The target is a DUF3006 domain-containing protein from Bacillaceae.

Target sequence: MAIYTVDSVEDGIAHLLLRENESISIHVEAEQLPGIKEGDIIEAKVTGRKVTSFKKLEKQTNNAKAYARELMQKLMKKNQK

Starting antibody Fv, with heavy (HC) and light (LC) chains each numbered sequentially: VH: QVQLVQSGAEVKKPGSSVKVSCKASGGSFRTSFLSWVRQAPGQGLEWMGWIIPLLGLTNYAQKFQGRVIITADESSNTAYMELNSLKSEDTAVYYCAKLRRFLFRGLGLLGLREVNIWGQGTMVTVSS VL: DIVLTQTPLSLPVSLGDQASISCRSSQSILEDDGDDYLHWYLQKPGQSPKLLIYKVSNLYSGVPDRFSGSGSGTDFTLKISRVEAEDLGVYFCSQTDILLILTFGAGTKLELK

Here is the predicted structure of the unmutated complex.
């Protein structure tokens, strides 16, 4: 089991980035991840191109979005002054 | 293939409003920076603002602050730009444009800031 | 505020000529990471702009190697080694700052003599 960020979902293919090292990416069929959206953080077991189990990490997803928003707002405020 | 498809041309009177749509297909939407840029006839390109749909965060050029509203509908992968209190100077082609990719770790500041995909443009003519 | 000044505004050429277009920034755009976020676009008549070069010198996918970019800080150059008919149009330089605000030069029209 590893933790991934869902980077994109296009043409039936989900692009997953390994959270501990985002230079590592995996492509899987999106039908194997029902209900996922771009930006979701998931815990998944992937063997080859197959997802054998997954779970959406709602709290981690929300925390990552809040963190990204806060950093962006700080940059916007800093550059205004 | 990644595409941005915009709504059709509009003719408006001064003082009215226009809302241009931009539907994304074949690529990421939520995690993108979607910018709006306009070009008056025979003139250069002018940045109006952007939205990050995932974060619900917008940034507007000071010139348009108070007149422009940029929104996104994630269910339809469509962004909107509304420009209010139209003047004849607002006659232009309006483009939506997608920056390559926003990375959450470190805010993706690692060299992916260029626009790589543009919509086809929407002509808005403001005349009395 | 950053102002990008392009020269020339019009560049008449013959097919097969070498072409050179300058973009000058009103202040240095070199960022602390050692990069200049300066890009080049081509806009053909009736079309939207197309990305040619990003971060000064990197050719975008599918762009022919007769295009090259150079420069640092305030002075940037786009070169075309042998102009082809498909290269005609208006060239824009553009800068993207850390807030992802876009600034554009006024454009250089590459046209036949």
């Amino acid at each position: 089991m590893a933790i991934y960020t869902v980077d994109s979902v296009e043409d039936g293919i989900a692009h997953l980035l390994l959270r501990e090292n985002e230079s590592i990416s995996i492509h899987v069929e999106a039908e194997q991840l029902p209900g996922i959206k771009e930006g979701d953080i998931i815990e998944a077991k992937v063997t080859g191109r197959k997802v054998t189990s997954f779970k959406k990490l709602e709290k981690q997803t929300n925390n990552a979005k809040a963190y990204a928003r806060e950093l962006m707002q700080k940059l916007m405020k800093k550059n205004q002054k | 293939q990644v595409q941005l498809v915009q709504s059709g041309a509009e003719v408006k009177k001064p003082g009215s409003s226009v809302k241009v749509s931009c539907k994304a297909s074949g690529g990421s939407f939520r995690t993108s920076f979607l910018s709006w840029v306009r070009q008056a006839p025979g003139q250069g390109l002018e940045w109006m603002g952007w939205i990050i749909p995932l974060l619900g965060l917008t940034n507007y050029a000071q010139k348009f602050q108070g007149r422009v509203i940029i929104t996104a509908d994630e269910s339809s992968n469509t962004a909107y730009m509304e420009l209010n209190s139209l003047k004849s100077e607002d006659t232009a082609v309006y483009y939506c444009a997608k920056l390559r990719r926003f990375l959450f770790r470190g805010l993706g500041l690692l060299g992916l800031r260029e626009v790589n995909i543009w919509g086809q443009g929407t002509m808005v003519t403001v005349s009395s | 505020d950053i102002v990008l000044t392009q020269t020339p505004l019009s560049l008449p050429v013959s097919l097969g000529d070498q072409a050179s277009i300058s973009c000058r920034s009103s202040q240095s755009i070199l960022e602390d990471d050692g990069d200049d976020y300066l890009h080049w676009y081509l806009q053909k008549p009736g079309q939207s702009p197309k990305l040619l070069i990003y971060k000064v010198s990197n050719l975008y996918s599918g762009v022919p190697d007769r295009f090259s970019g150079s420069g640092s800080g305030t002075d940037f150059t786009l070169k075309i080694s042998r102009v082809e008919a498909e290269d005609l149009g208006v060239y824009f330089c553009s800068q993207t700052d850390i807030l992802l605000i876009l600034t554009f030069g006024a454009g250089t029209k590459l046209e036949l003599k």

All structures and binding outcomes here come from computational prediction, and none has been measured.

The first variant, HC G27Y/T31D/R101S, is predicted to weaken binding greatly. In the starting baseline, HC R101 in CDR-H3 forms a salt bridge with target D7, HC T31 in CDR-H1 rests against target E38, and HC G27 has no stable contact. The variant cannot be placed reliably, so its contacts are unknown. Removing a positive charge and adding a negative one beside acidic residues is a plausible cause.

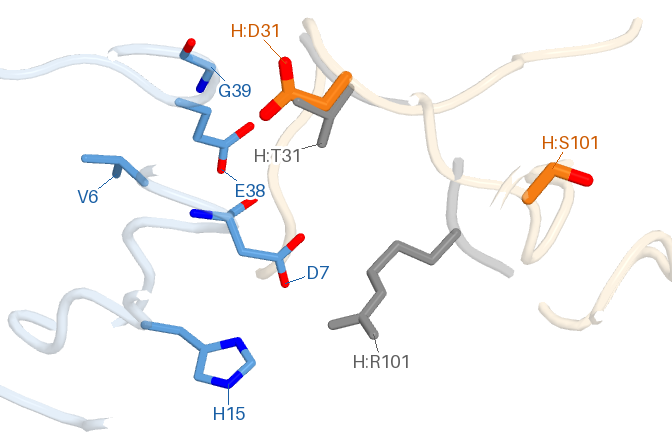
HC T31D/R101S, overlaid on the earlier pose near target D7 and E38, with old side chains gray, new ones orange and target residues blue. Throughout, dashed lines are the polar contacts of just the one model drawn; the text follows the consensus of the predictions, so the two can differ.

HC L54I/G56D with LC L99V comes out ahead in the prediction and becomes the baseline. In CDR-H2, I54 still lies against target K65, and D56 keeps the backbone hydrogen bond to target R69. In CDR-L3, the shorter V99 retains target L75, M76 and N79 and adds M72. Nearby, HC W50 gains target M76, LC L100 gains target M72, and LC D97 hydrogen-bonds to target N79. A closer fit to this greasy helical surface may explain the gain, though no edit can be credited alone.

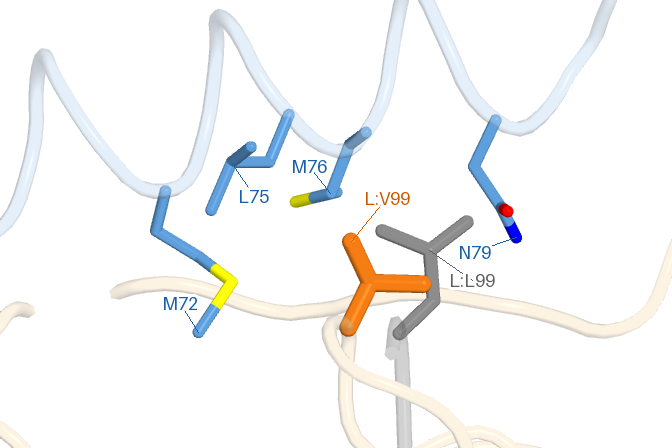
LC L99V beside target M72, L75, M76 and N79.

With HC D56M/L57W/R105K, predicted affinity is lower. HC W57 extends the leucine's contacts with target M72 and Q73 to R69 and M76, and HC K105 leans on target E22. However, HC M56 loses the bond to target R69, while HC W50 and LC L100 lose their recently gained methionine contacts. The bulky tryptophan may be displacing its neighbors.

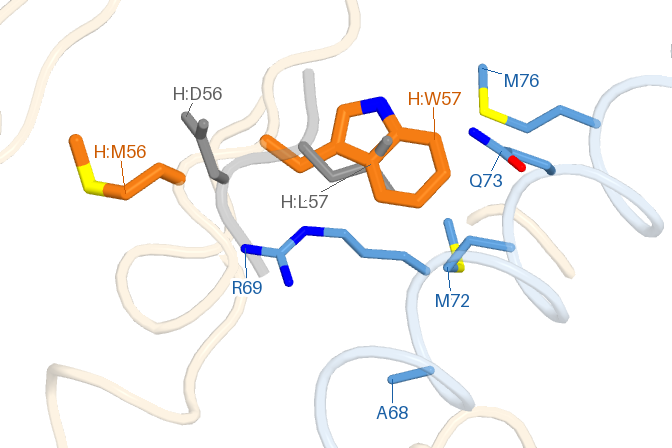
HC L57W/D56M near target R69, M72, Q73 and M76.

HC L103R/R105Y/G106Q, all in CDR-H3, is expected to enhance affinity and is carried forward. These positions previously made little or no contact. Now HC R103 pairs with target D7 and lies against L17, as suits a long aliphatic stem with a charged tip. HC Y105 covers target T5, I41 and A64 and hydrogen-bonds to the backbone of G39. HC Q106 hydrogen-bonds to target E22. Any of these could contribute.

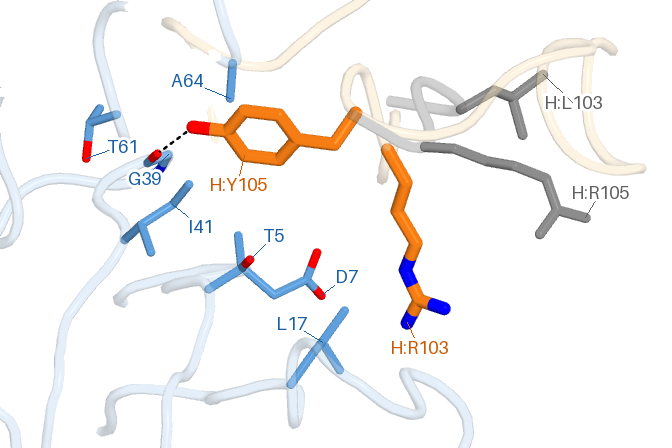
HC R105Y/L103R among target T5, D7, L17, G39, I41 and A64.

HC T58V/F104Q/L109P falls behind the new baseline in the prediction. HC 58 only grazes target M76 with either side chain, and HC P109 gains contact with target L75. HC Q104 trades the phenylalanine's packing on target G39 for a backbone hydrogen bond to E22. The bridge from HC R103 to target D7 disappears, perhaps because the loop rearranges.

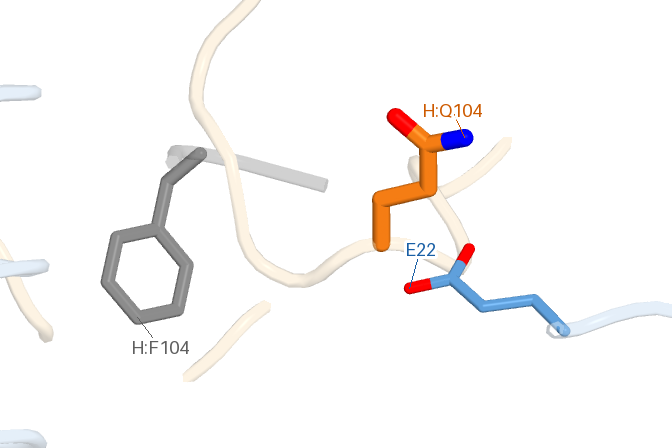
HC F104Q near target E22, with the old binder overlaid on the new pose.

Predicted affinity is much lower for HC T31N/L55D/R100Y. HC D55 gains a salt bridge with target R69 but gives up the leucine's packing on K65 and A68, and HC D56 loses its bond to R69. HC N31 loosens from target E38, while HC Y100 gains a hydrogen bond to target E10. The new polar contacts apparently cannot make up for what is lost, possibly the hydrophobic fit at HC 55 above all.

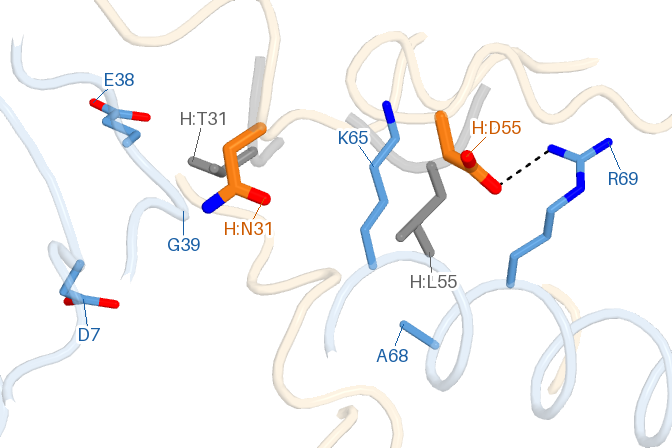
HC L55D/T31N near target E38, K65, A68 and R69.

The single edit HC F104L is predicted to strengthen binding and joins the baseline. The phenylalanine sat against target G39, whereas the leucine merely brushes A68, and HC R101 loses its bridge to target D7. These changes do not explain the gain. A smaller hydrophobic side chain may simply let the loop settle better.

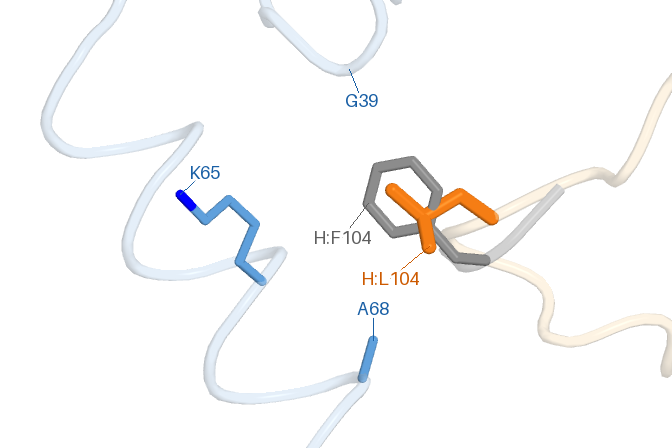
HC F104L near target G39, K65 and A68.

HC G108P with LC I29L/L102A leaves predicted affinity about the same, so the baseline stays. Neither LC position touches the target steadily, before or after. HC P108 gains target L71 and L75, but HC L107 loses target A68 and L71. Likewise, CDR-H1 gains backbone hydrogen bonds while HC R100 loses a salt bridge with target E10. Gains and losses seem to cancel.

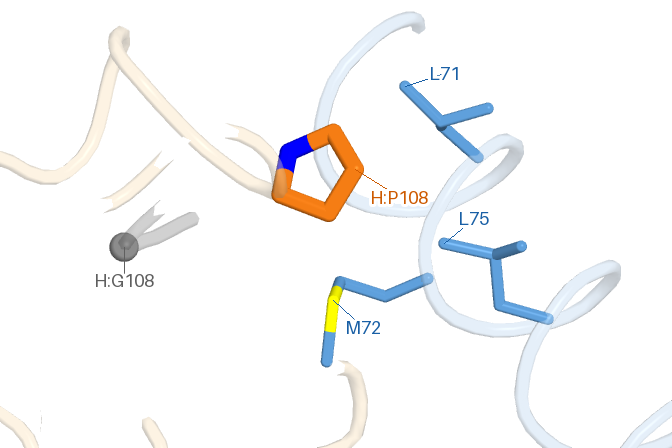
HC G108P beside target L71, M72 and L75, with the old binder overlaid on the new pose.

HC L55N/Y105R with LC I98T is expected to reduce affinity sharply. HC N55 keeps the backbone bond to target R69 but, like aspartate earlier, loses K65 and A68. HC R105 makes only glancing contacts in place of the tyrosine's broad fit between the target's strands and helix. LC 98 stays peripheral. Both polar replacements at HC 55 belong to variants with large predicted losses, which suggests a need for hydrophobicity there, although neither is tested alone.

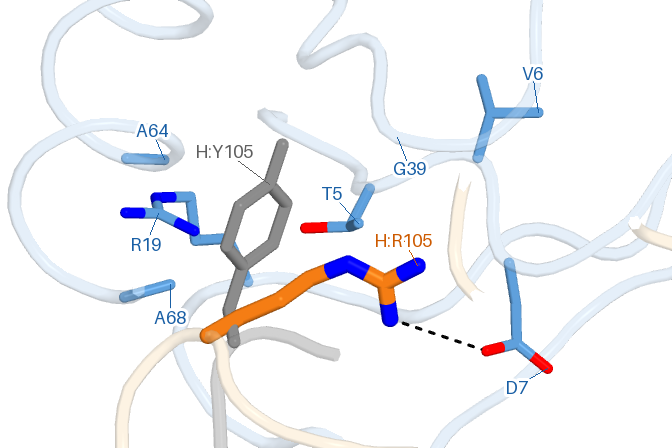
HC Y105R near target T5, D7, G39 and A64.

For HC R30K/L55F/R103M, the prediction is weaker binding. HC F55 preserves the leucine's contacts and adds packing on target R69, though HC D56 loses its bond there. HC K30 stays with target E38 but leaves K37. Uncharged HC M103 abandons target D7 and L17 for E22 and S23, and HC Q106 loses its bond to target E22. Disruption around HC 103 is a reasonable suspect.

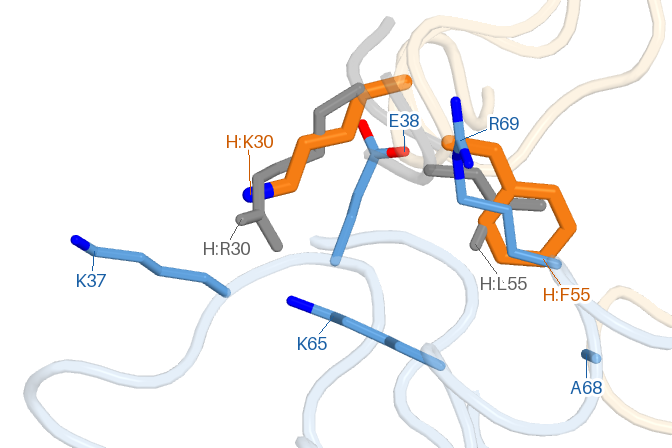
HC L55F/R30K near target K37, E38, K65, A68 and R69.

HC R103N with LC I98V/I101L also comes out behind in the prediction. The LC edits alter only marginal contacts with the target helix. HC N103, short and neutral, loses target D7 and L17 and just skims E22. Together with the methionine variant, this points to the value of arginine's reach and charge.

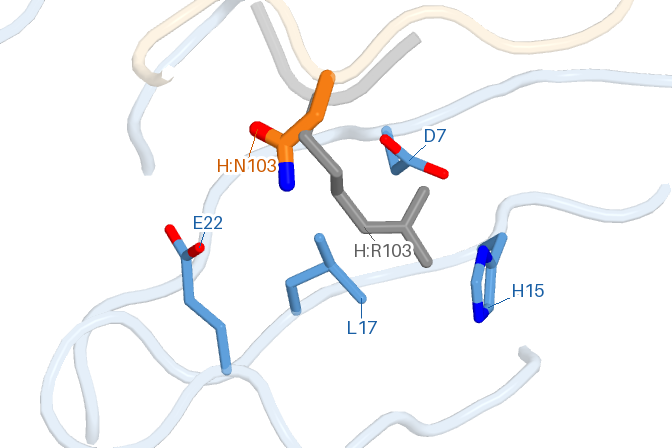
HC R103N near target D7, H15, L17 and E22.

LC D97N alone makes no appreciable difference to predicted binding and is not kept. In the current baseline the aspartate only grazes target N79, and asparagine does the same. The charge at this edge of CDR-L3 seems unimportant.

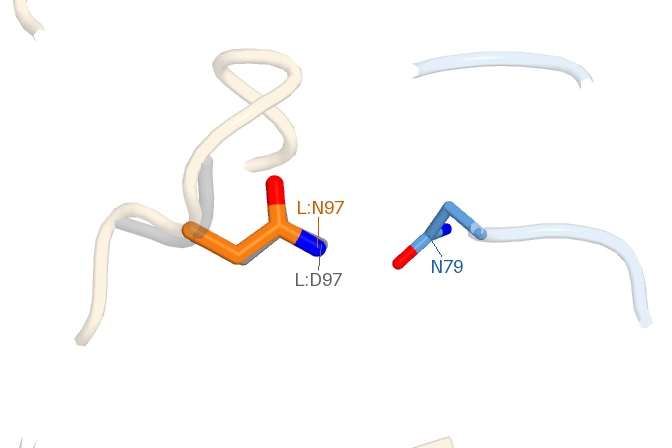
LC D97N beside target N79.

HC R100K/R101H/Y105L is predicted to weaken binding. HC K100 keeps the charge but not the bridge to target E10, and HC H101 gives up packing on target H15. HC L105 retains target G39 and K65 but loses T5, I41, A64 and the hydrogen bond. HC L107 also lifts off the helix. Leucine probably lacks the breadth, and certainly the hydroxyl, that tyrosine offers here.

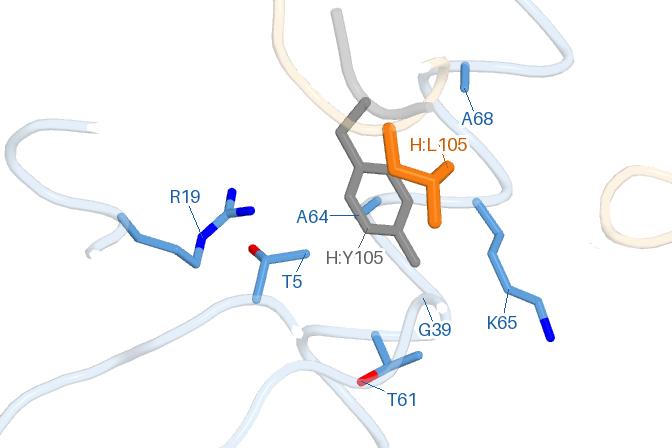
HC Y105L near target T5, G39, A64 and K65.

Expected affinity drops with HC Q106E and LC D97N/I98Q. The LC contacts stay faint, and LC D97N was neutral by itself. HC E106 loses the hydrogen bond to target E22, and HC R100 and R103 lose their salt bridges. Repulsion between the two glutamates could be pushing the loop away.

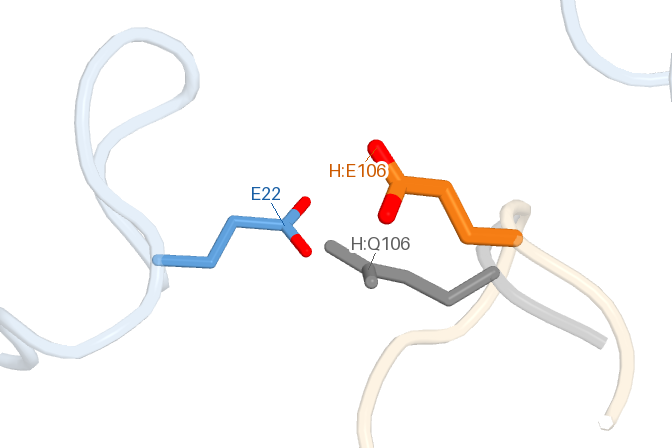
HC Q106E near target E22.

HC R101K/L107F/L109V trails the baseline in the prediction. HC L107 fitted against target A68, L71 and M72, but phenylalanine keeps only L71, suggesting that the rigid ring fits less well. HC K101 leaves target H15, HC V109 loses a faint touch on target L71, and the bridge from HC R100 to target E10 goes too.

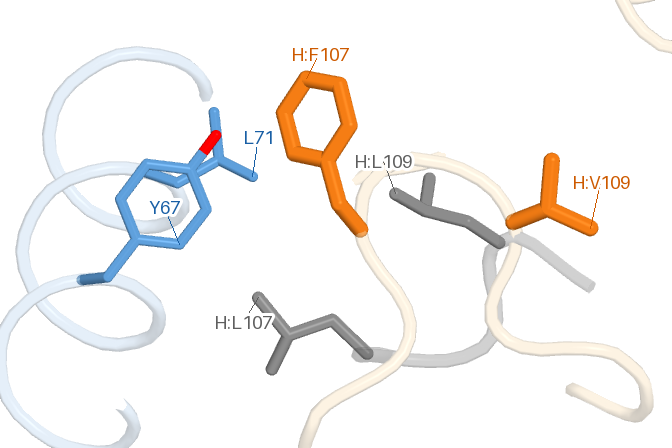
HC L107F/L109V near target Y67 and L71, with the old binder overlaid on the new pose.

HC G26Y with LC I98W/V99W is expected to reduce affinity substantially. LC W98 settles on target L75, but LC W99 loses the valine's contacts with target M72 and M76. HC Y26 finds no stable partner. HC R100 and R103 lose their salt bridges, although HC R101 regains target D7. The added bulk may force the whole Fv to shift.

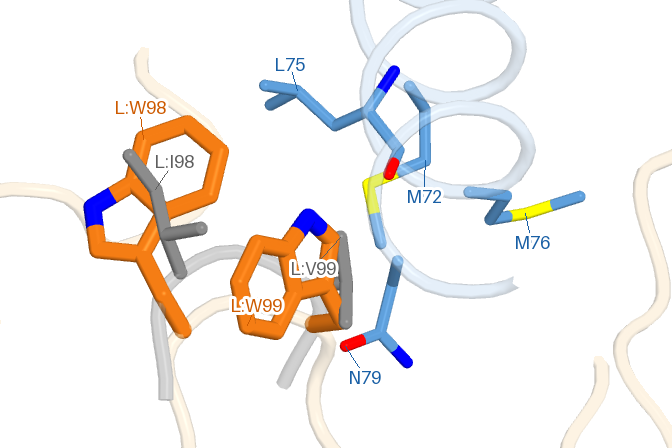
LC V99W/I98W beside target M72, L75, M76 and N79.

The best design carries HC L54I/G56D/L103R/F104L/R105Y/G106Q and LC L99V. It comes out far ahead of the start in the prediction, with a confidently modelled interface.

Final sequence: VH: QVQLVQSGAEVKKPGSSVKVSCKASGGSFRTSFLSWVRQAPGQGLEWMGWIIPILDLTNYAQKFQGRVIITADESSNTAYMELNSLKSEDTAVYYCAKLRRFRLYQLGLLGLREVNIWGQGTMVTVSS VL: DIVLTQTPLSLPVSLGDQASISCRSSQSILEDDGDDYLHWYLQKPGQSPKLLIYKVSNLYSGVPDRFSGSGSGTDFTLKISRVEAEDLGVYFCSQTDIVLILTFGAGTKLELK

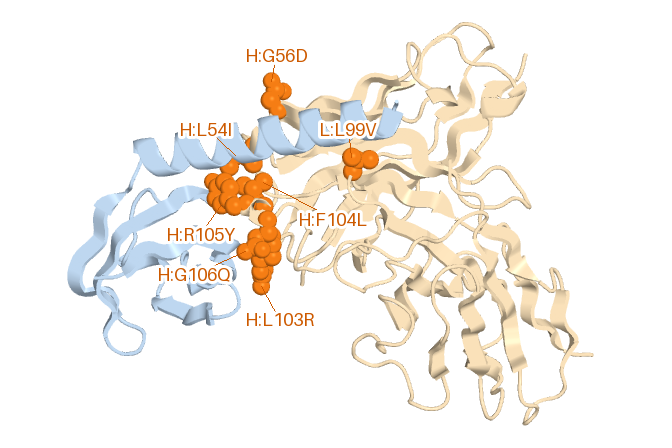
The final complex, with the target pale blue, the binder pale orange and side chains changed from the start as orange spheres.

Along the target's helix from K65 to N79, the predictions favor close-fitting hydrophobic side chains: leucines at HC 55, 57 and 107, valine at LC 99, and HC W50 and LC L100 against the methionines. Between the helix and the strands, they favor tyrosine at HC 105, which both packs and hydrogen-bonds, with leucine rather than phenylalanine beside it at HC 104. The acidic surface is best met by arginines at HC 100 and 103, facing target E10 and D7, and neutral glutamine at HC 106, facing target E22.

The predictions argue against polar residues at HC 55, new aromatic bulk at HC 57, HC 107 or LC 99, shorter replacements for the CDR-H3 arginines, and acidic residues facing target E22 or E38. Most of these preferences are inferred from edits made together, so they are firmer as a pattern than for any single position.